Researcher: How does a nanobody grip a surface crowded with charges? This site, on an archaeal polymerase beta nucleotidyltransferase domain-containing protein, sets helical lysines beside acidic loops, and burying either costs favorable interactions with water.

The target is: MSLDYEKIVSNILKKEDYIILSYLFGSYARGDMNSLSDLDVGVLYASEIDSHRKYEHRLKLTGELAAACKINKIDIIDMEKSSVLLNYNIIKQGKILKSLDENKRIEFETMILSRYLDQKFHIERHNTLVLKSIASRGLV

The starting nanobody is: QVQLVESGGGLVRTGGSLRLSCAASGSTVSKYSRKWYRQAPGLQREWIATIPEDGRAIYASSVEGRFTGSRENEETVYLYLNNLEPEDTAVYYCEVFDKETTVDYWGQGTQVTVSS

Predicted starting complex, target first:
Amino acid sequence: MSLDYEKIVSNILKKEDYIILSYLFGSYARGDMNSLSDLDVGVLYASEIDSHRKYEHRLKLTGELAAACKINKIDIIDMEKSSVLLNYNIIKQGKILKSLDENKRIEFETMILSRYLDQKFHIERHNTLVLKSIASRGLV
Amino acid sequence: QVQLVESGGGLVRTGGSLRLSCAASGSTVSKYSRKWYRQAPGLQREWIATIPEDGRAIYASSVEGRFTGSRENEETVYLYLNNLEPEDTAVYYCEVFDKETTVDYWGQGTQVTVSS
């Protein structure tokens, strides 16, 4: 018998005033988790909370999730400080657990998509130049 | 029994101000975080502010800079609505989440109407 991890995590996040947006992602969002899988949760904090309090809060939240879900491996990602690629994957494939401010969510997701497409364009241009360089070396 | 009562709504002109209050009674939930929502006709209910047990209030982007929340005491919180616009016309609700029972409590709402 499996727990409804989406509902459990959502209910816990209702208690957390300074989390304004959150996603379940990874294997638990897909439903293909095993005993070695992390429970992966992305969060966006309100701008009014400082970095020290965010760190302490994530420690507390990790403990609460571990107890409620009976899972030892919890990974809580501060999406403000995460890579563009990770955030893109979270918003594309994750499940929304909490969204207090829908306008802010749309703005945030639009920003992530924009940054992802910009980064992808630069990587593709770089890879093309590298491939041309490799091909030219093969003439030697 | 937990009961929340909003008050302070009314008719005001564009650019005007109102103070809403939310009084909570019953048990330990009155000390928990108090949230303000609003609902305009035909729209979904919108979160506007959270006034936590302790710490700074937080606001939705649509009202930030114009609305200010404060806690008077365990029972009573206020929401100061400044520089009101016609788009702020809605029924304003307060809410408390009982984190022990996972039950939401809502007031019946107070109408705010902003005329041009």

Modeller: It has to replace that water with polar partners and cover what nonpolar surface is available. The structures and binding changes here all come from computation, not measurement. Numbering runs sequentially along each chain rather than following an antibody scheme, and mutations are always in the binder.

Researcher: What does P52→A + F97→G do?

Modeller: P52 in CDR2 grazes target D17 and Y18, while F97 in CDR3 rests against target K14 and K15. The pair is expected to reduce affinity sharply, and no reliable bound arrangement emerges. Glycine probably leaves the lysines' hydrocarbon stems uncovered, though either mutation could contribute.

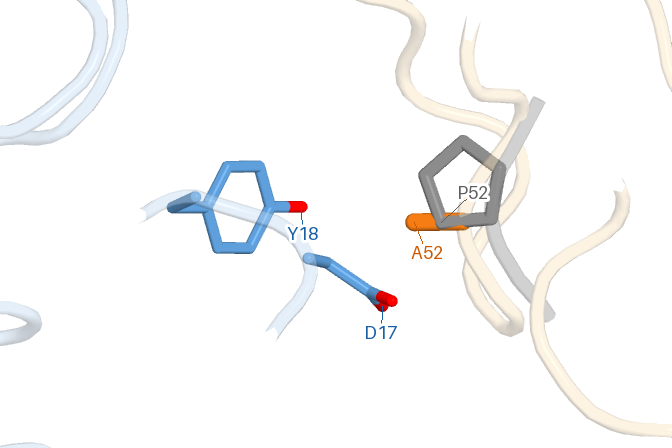
P52→A beside target D17 and Y18, with the old side chain gray, the new one orange and target residues blue. In every panel, a dashed line is a polar contact in that particular model; the description keeps to bonds found in a majority of the models.

Researcher: And T50→K + I58→W + Y59→R, all in CDR2?

Modeller: T50 lies against target D17, I58 covers target Y18, A46 and E48, and Y59 skims that same glutamate. This design is computed to be highly unfavorable. Its placement is uncertain, but the added bulk may outweigh any attraction between the new positive charges and the acidic loops.

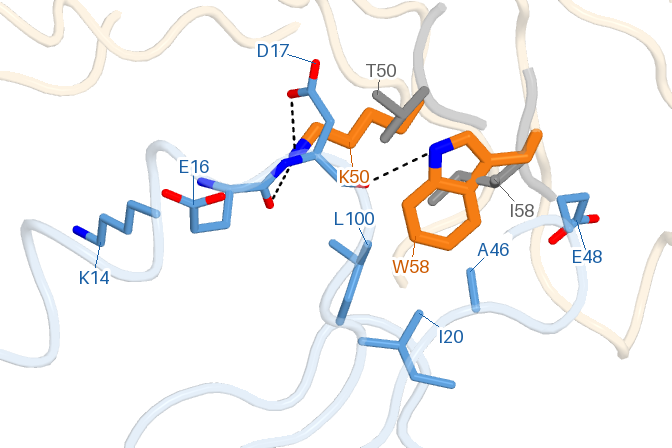
I58→W and T50→K among target residues including D17, A46 and E48.

Researcher: What about S33→Y + R56→I?

Modeller: S33 in CDR1 hydrogen-bonds to target D17, and R56 in CDR2 has a backbone hydrogen bond with target Y18. A large reduction in affinity is expected, with no dependable model of the complex. Tyrosine may be too long to put its hydroxyl where serine's sits.

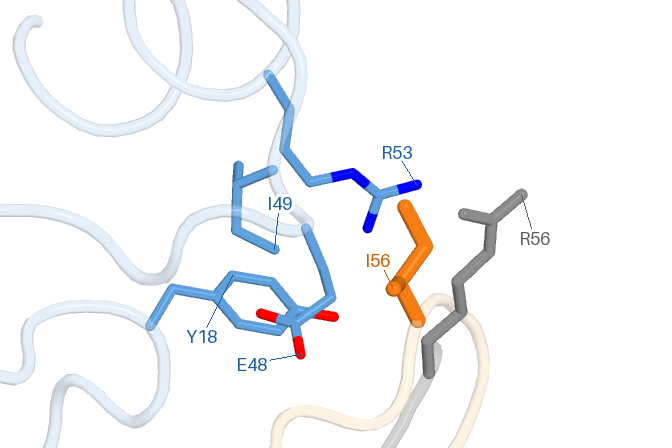
R56→I with target Y18, E48, I49 and R53.

Researcher: How does D54→E + T102→N fare?

Modeller: D54 in CDR2 brushes target Y18, and T102 in CDR3 has no lasting partner. Together the mutations are expected to enhance affinity, so this design replaces the start as the current lead. E54 still only brushes the tyrosine, while N102 just reaches target N11. Such light contacts do not clearly explain the gain.

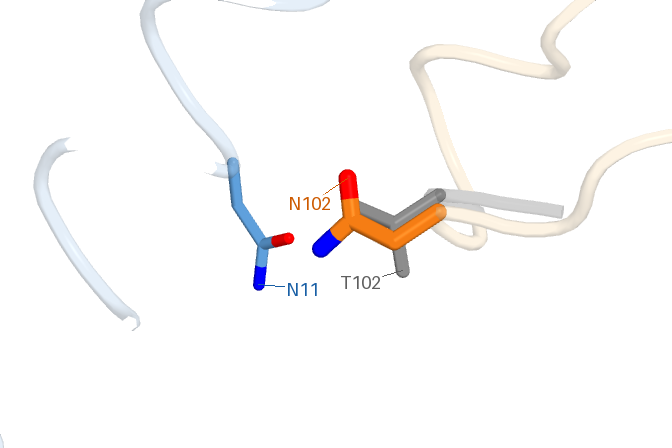
T102→N near target N11.

Researcher: From there, what happens with S33→T + R56→H + I58→F?

Modeller: S33 bonds to target D17, R56 bonds to target Y18, and I58 sits against target Y18, A46 and E48. The combination is computed to be strongly unfavorable. T33 keeps its bond, F58 keeps the same neighbors, and the backbone bond to the tyrosine passes from binder position 56 to E54. However, T33 now presses on target D17 while binder T50 loses that contact, which may reflect crowding.

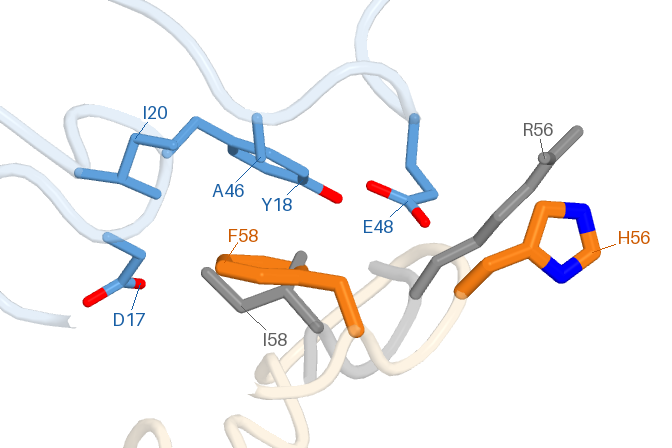
I58→F and R56→H with target residues including Y18, A46 and E48.

Researcher: What comes of K35→D + R56→M?

Modeller: K35 in CDR1 sits near another positive charge, target K98, and R56 has its backbone bond to target Y18. These mutations are expected to reduce affinity greatly. Reversing a repulsive charge looks helpful on paper, but without a trustworthy bound structure the cause of the loss stays open.

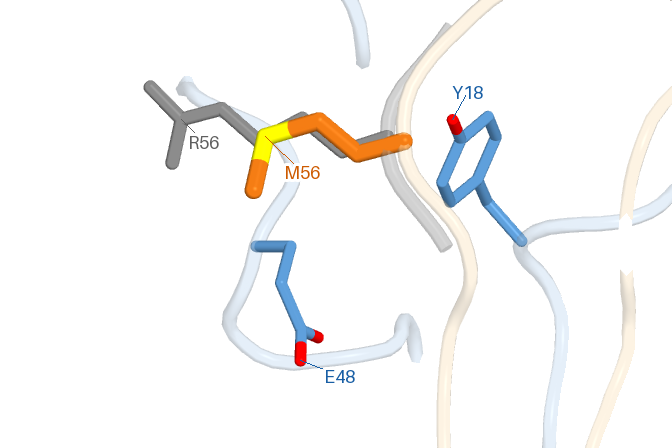
R56→M near target Y18 and E48.

Researcher: And P52→T alone?

Modeller: The proline makes only glancing contact with target D17 and Y18. Threonine is computed to be favorable and joins the current lead. It settles against both residues, while binder I58 trades target A46 for D17 and binder Y59 gains a backbone hydrogen bond with target E48. Binder K35 no longer lies close to target K98, although binder R56 loses its backbone bond and approaches the like-charged target R53. A closer fit around the aspartate plausibly outweighs those costs.

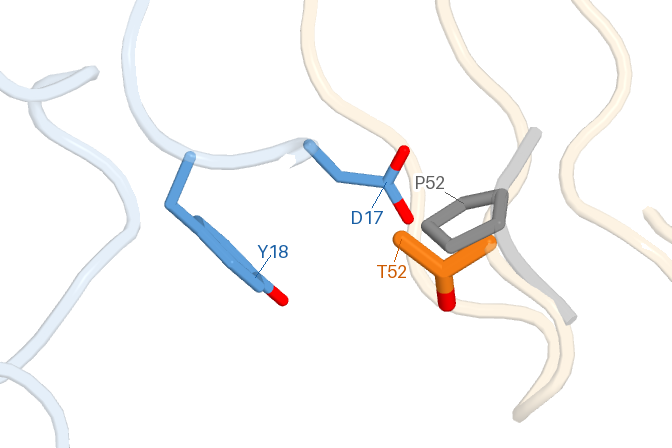
P52→T beside target D17 and Y18.

Researcher: What is the prediction for K35→V + T52→N + K99→A?

Modeller: K35 now grazes target K14 and L100, T52 contacts target D17 and Y18, and K99 in CDR3 leans on target K15. Affinity is expected to fall steeply, and the binder cannot be placed with confidence. Disturbing the packing in two loops at once may be responsible.

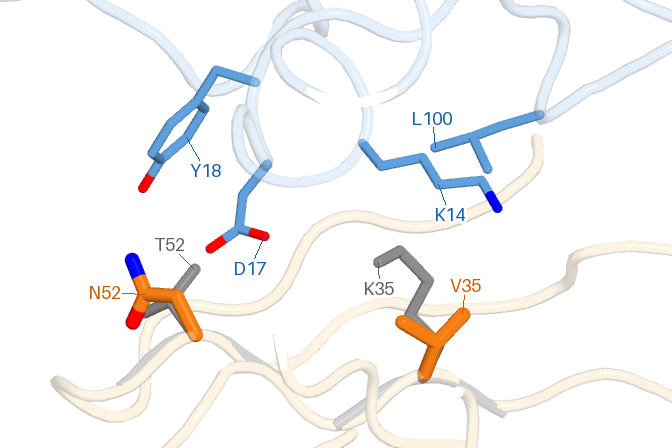
T52→N and K35→V laid onto the earlier design's pose, with target K14, D17, Y18 and L100.

Researcher: How about S33→G + T50→N + T52→I?

Modeller: All three original residues meet target D17, S33 through a hydrogen bond, and T52 also meets target Y18. The result is computed to be very unfavorable. N50 bonds to the aspartate's backbone, I52 keeps both neighbors, and binder E53 gains a salt bridge with target R53. Yet glycine loses serine's bond and binder I58 leaves target D17 and Y18, suggesting that new polar contacts cannot replace the original fit.

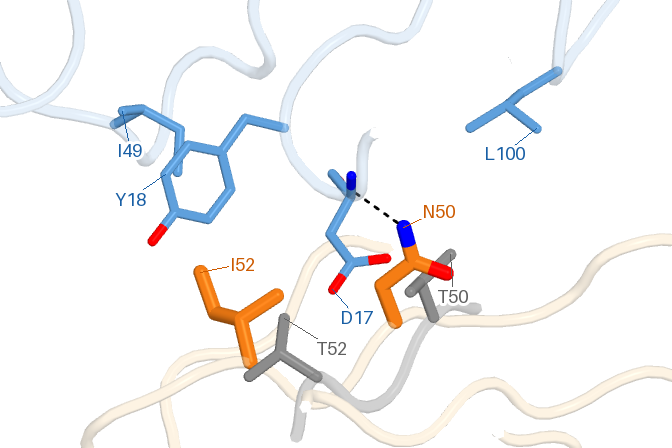
T52→I and T50→N with target D17, Y18, I49 and L100.

Researcher: What does S33→M do by itself?

Modeller: It replaces the hydroxyl that bonds to target D17, and is expected to reduce affinity severely. No convincing complex is predicted. Methionine is longer and its side chain cannot donate that hydrogen bond, so both size and chemistry probably count against it.

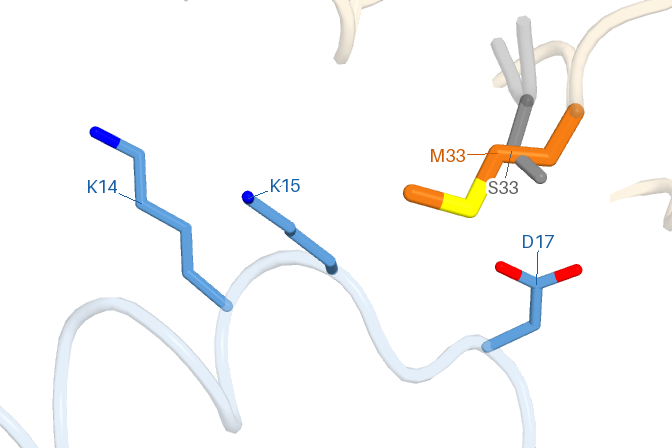
S33→M with target K14, K15 and D17.

Researcher: And T28→S, also in CDR1?

Modeller: T28 has no persistent contact with the target. Predicted affinity is essentially unchanged, and the current lead keeps threonine. Serine finds no partner either, consistent with a position outside the interface.

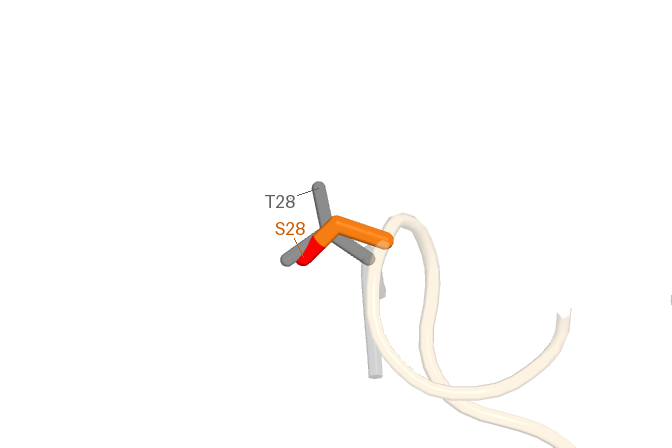
T28→S, with no target residue close enough to draw.

Researcher: Where does T50→N + R56→F land?

Modeller: T50 rests on target D17, and R56 lies against target R53 despite their shared charge. The pair is computed to be unfavorable. N50 bonds to the aspartate's backbone and F56 spreads over target E48, I49 and R53. Meanwhile, binder T52 loses target Y18, and binder I58 loses both target D17 and Y18. Loosening that grip may cost more than removing the repulsion gains.

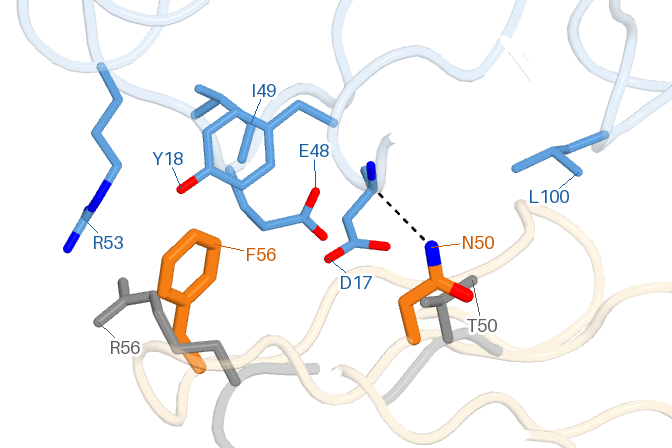
R56→F and T50→N with target residues including D17, E48, I49 and R53.

Researcher: What about A57→D + F97→V + N102→S?

Modeller: A57 in CDR2 lightly touches target E48, F97 covers target K14 and K15, and N102 just reaches target N11. Much lower affinity is expected. S102 gains a backbone bond with target K14, but V97 covers only that lysine, and binder T52 and I58 come away from target D17. D57 also puts an acid near target E48, whose bond with binder Y59 disappears. Repulsion and lost packing could both contribute.

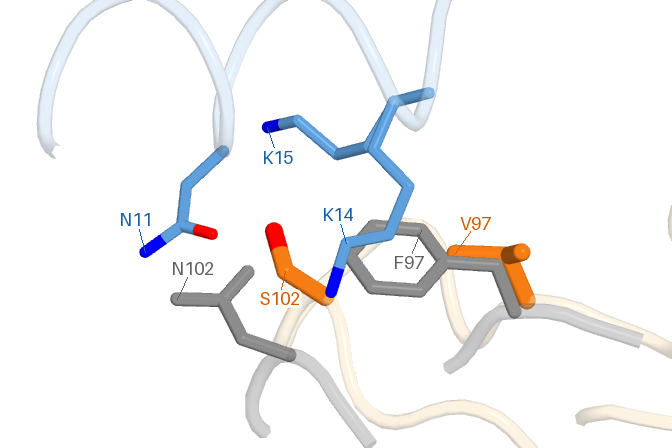
F97→V and N102→S with target N11, K14 and K15.

Researcher: How does T50→D + Y59→G compare?

Modeller: T50 contacts target D17, and Y59 has the backbone bond with target E48. This design is computed to be markedly unfavorable and yields no reliable binding geometry. One carboxylate beside another probably repels, and glycine may make the binder's backbone too flexible.

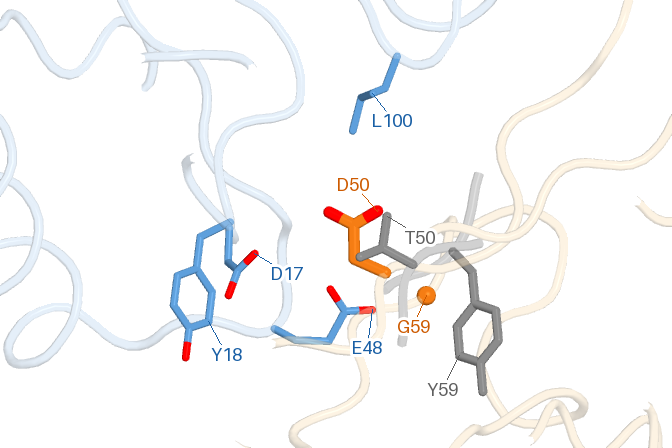
T50→D and Y59→G with target D17, Y18, E48 and L100.

Researcher: And S33→N?

Modeller: Serine's partner is again target D17. Asparagine is expected to reduce affinity drastically, leaving the bound arrangement uncertain. Its amide can donate hydrogen bonds, so polarity alone seems insufficient. The position probably needs serine's small size and short reach too.

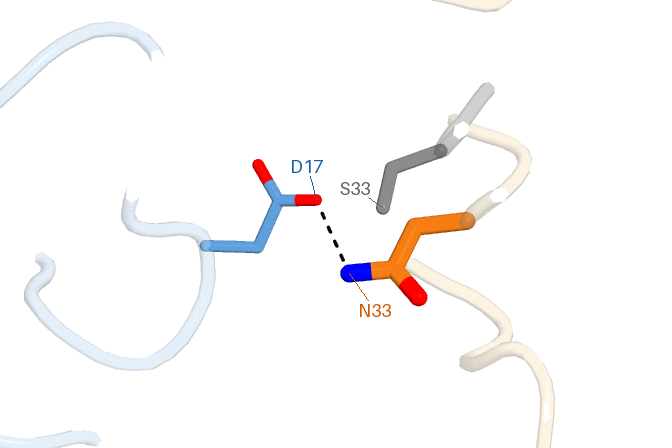
S33→N beside target D17.

Researcher: What happens with Y59→W + F97→L + V103→E?

Modeller: Y59 has its backbone bond with target E48, F97 lies across target K14 and K15, and V103 in CDR3 has no stable contact. The set is expected to enhance affinity, and all three enter the current lead. W59 and L97 preserve those contacts, while E103 remains unpartnered. Binder K99 gains a backbone hydrogen bond with target K15, and binder N102 gains a hydrogen bond to target N11. CDR3 may be seated better, though no single mutation can take the credit.

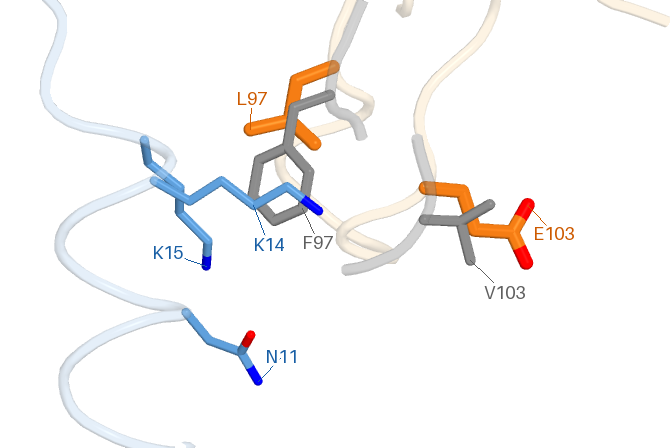
F97→L and V103→E with target N11, K14 and K15.

Researcher: What does L97→D do to that design?

Modeller: Leucine spans target K14 and K15, and its replacement is computed to be unfavorable. Aspartate touches only the first lysine and forms no salt bridge, while binder N102 loses its bond to target N11. From this position, the lysines apparently offer hydrocarbon to cover rather than charges to pair with.

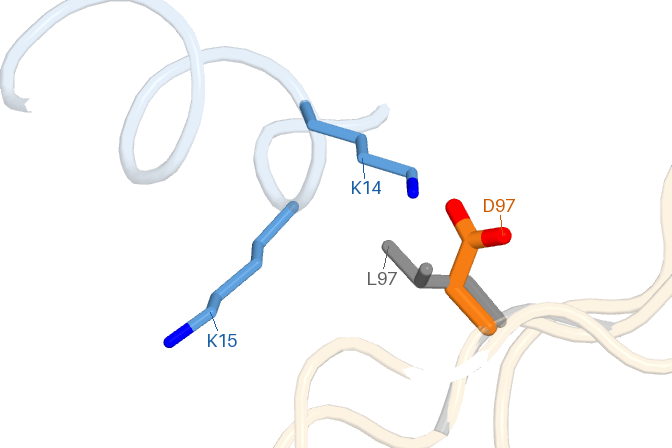
L97→D beside target K14 and K15.

Researcher: And T28→S + W59→Y + N102→G?

Modeller: T28 has no regular partner, and W59 has the backbone bond with target E48. N102 nestles against target N11, hydrogen-bonds to it, and has a backbone bond with target K14. Reduced affinity is expected. S28 stays unpartnered and both backbone bonds survive, but the contacts with target N11 vanish, as does the salt bridge from binder D104 to target K14. That points toward the glycine without isolating it.

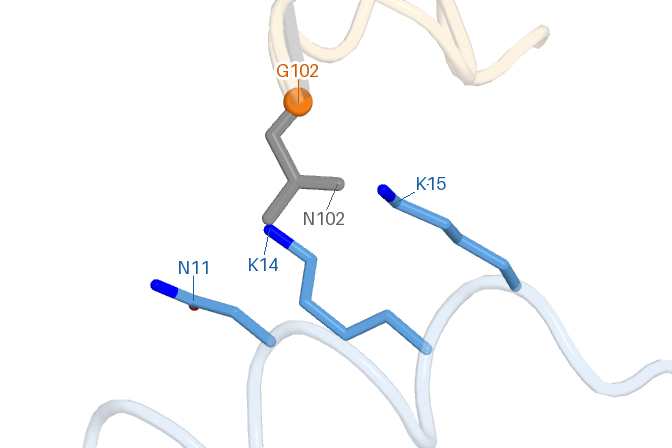
N102→G with target N11, K14 and K15.

Researcher: Which design is best overall?

Modeller: The one carrying P52→T + D54→E + Y59→W + F97→L + T102→N + V103→E. These mutations are expected to enhance affinity greatly over the start, and the interface is predicted with confidence.

Its sequence is: QVQLVESGGGLVRTGGSLRLSCAASGSTVSKYSRKWYRQAPGLQREWIATITEEGRAIWASSVEGRFTGSRENEETVYLYLNNLEPEDTAVYYCEVLDKETNEDYWGQGTQVTVSS

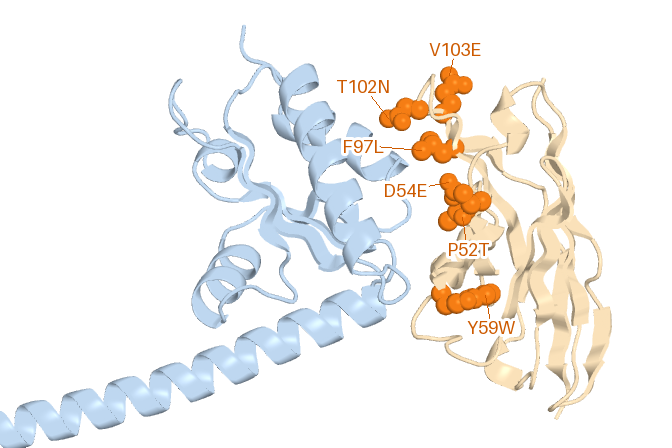
The whole final complex, with the target pale blue, the binder pale orange and side chains that differ from the start as orange spheres.

Researcher: So what does this target want from a binder?

Modeller: The predictions favor a close fit around target D17 and Y18, with binder S33 donating a hydrogen bond and T50, T52 and I58 supplying compact packing. Single mutations support serine at 33 and threonine at 52, whereas the evidence for 50 and 58 comes from combinations.

Along the target helix, they favor a nonpolar side chain at binder 97, such as leucine, long enough to cover target K14 and K15. Around it, binder K99 holds target K15, the amide of binder N102 meets target N11, and binder D104 pairs with target K14. Binder W59 adds a backbone bond with target E48. In the binder framework, W47 covers target L100 and D101, and S61 bonds to the latter, though neither position is varied.

The predictions disfavor enlarging binder 33 or putting an acid at 97, and designs with a charge at 50 or glycine at 97 or 102 also fare worse. New contacts elsewhere appear to be a poor trade for loosening the hold on target D17 and Y18.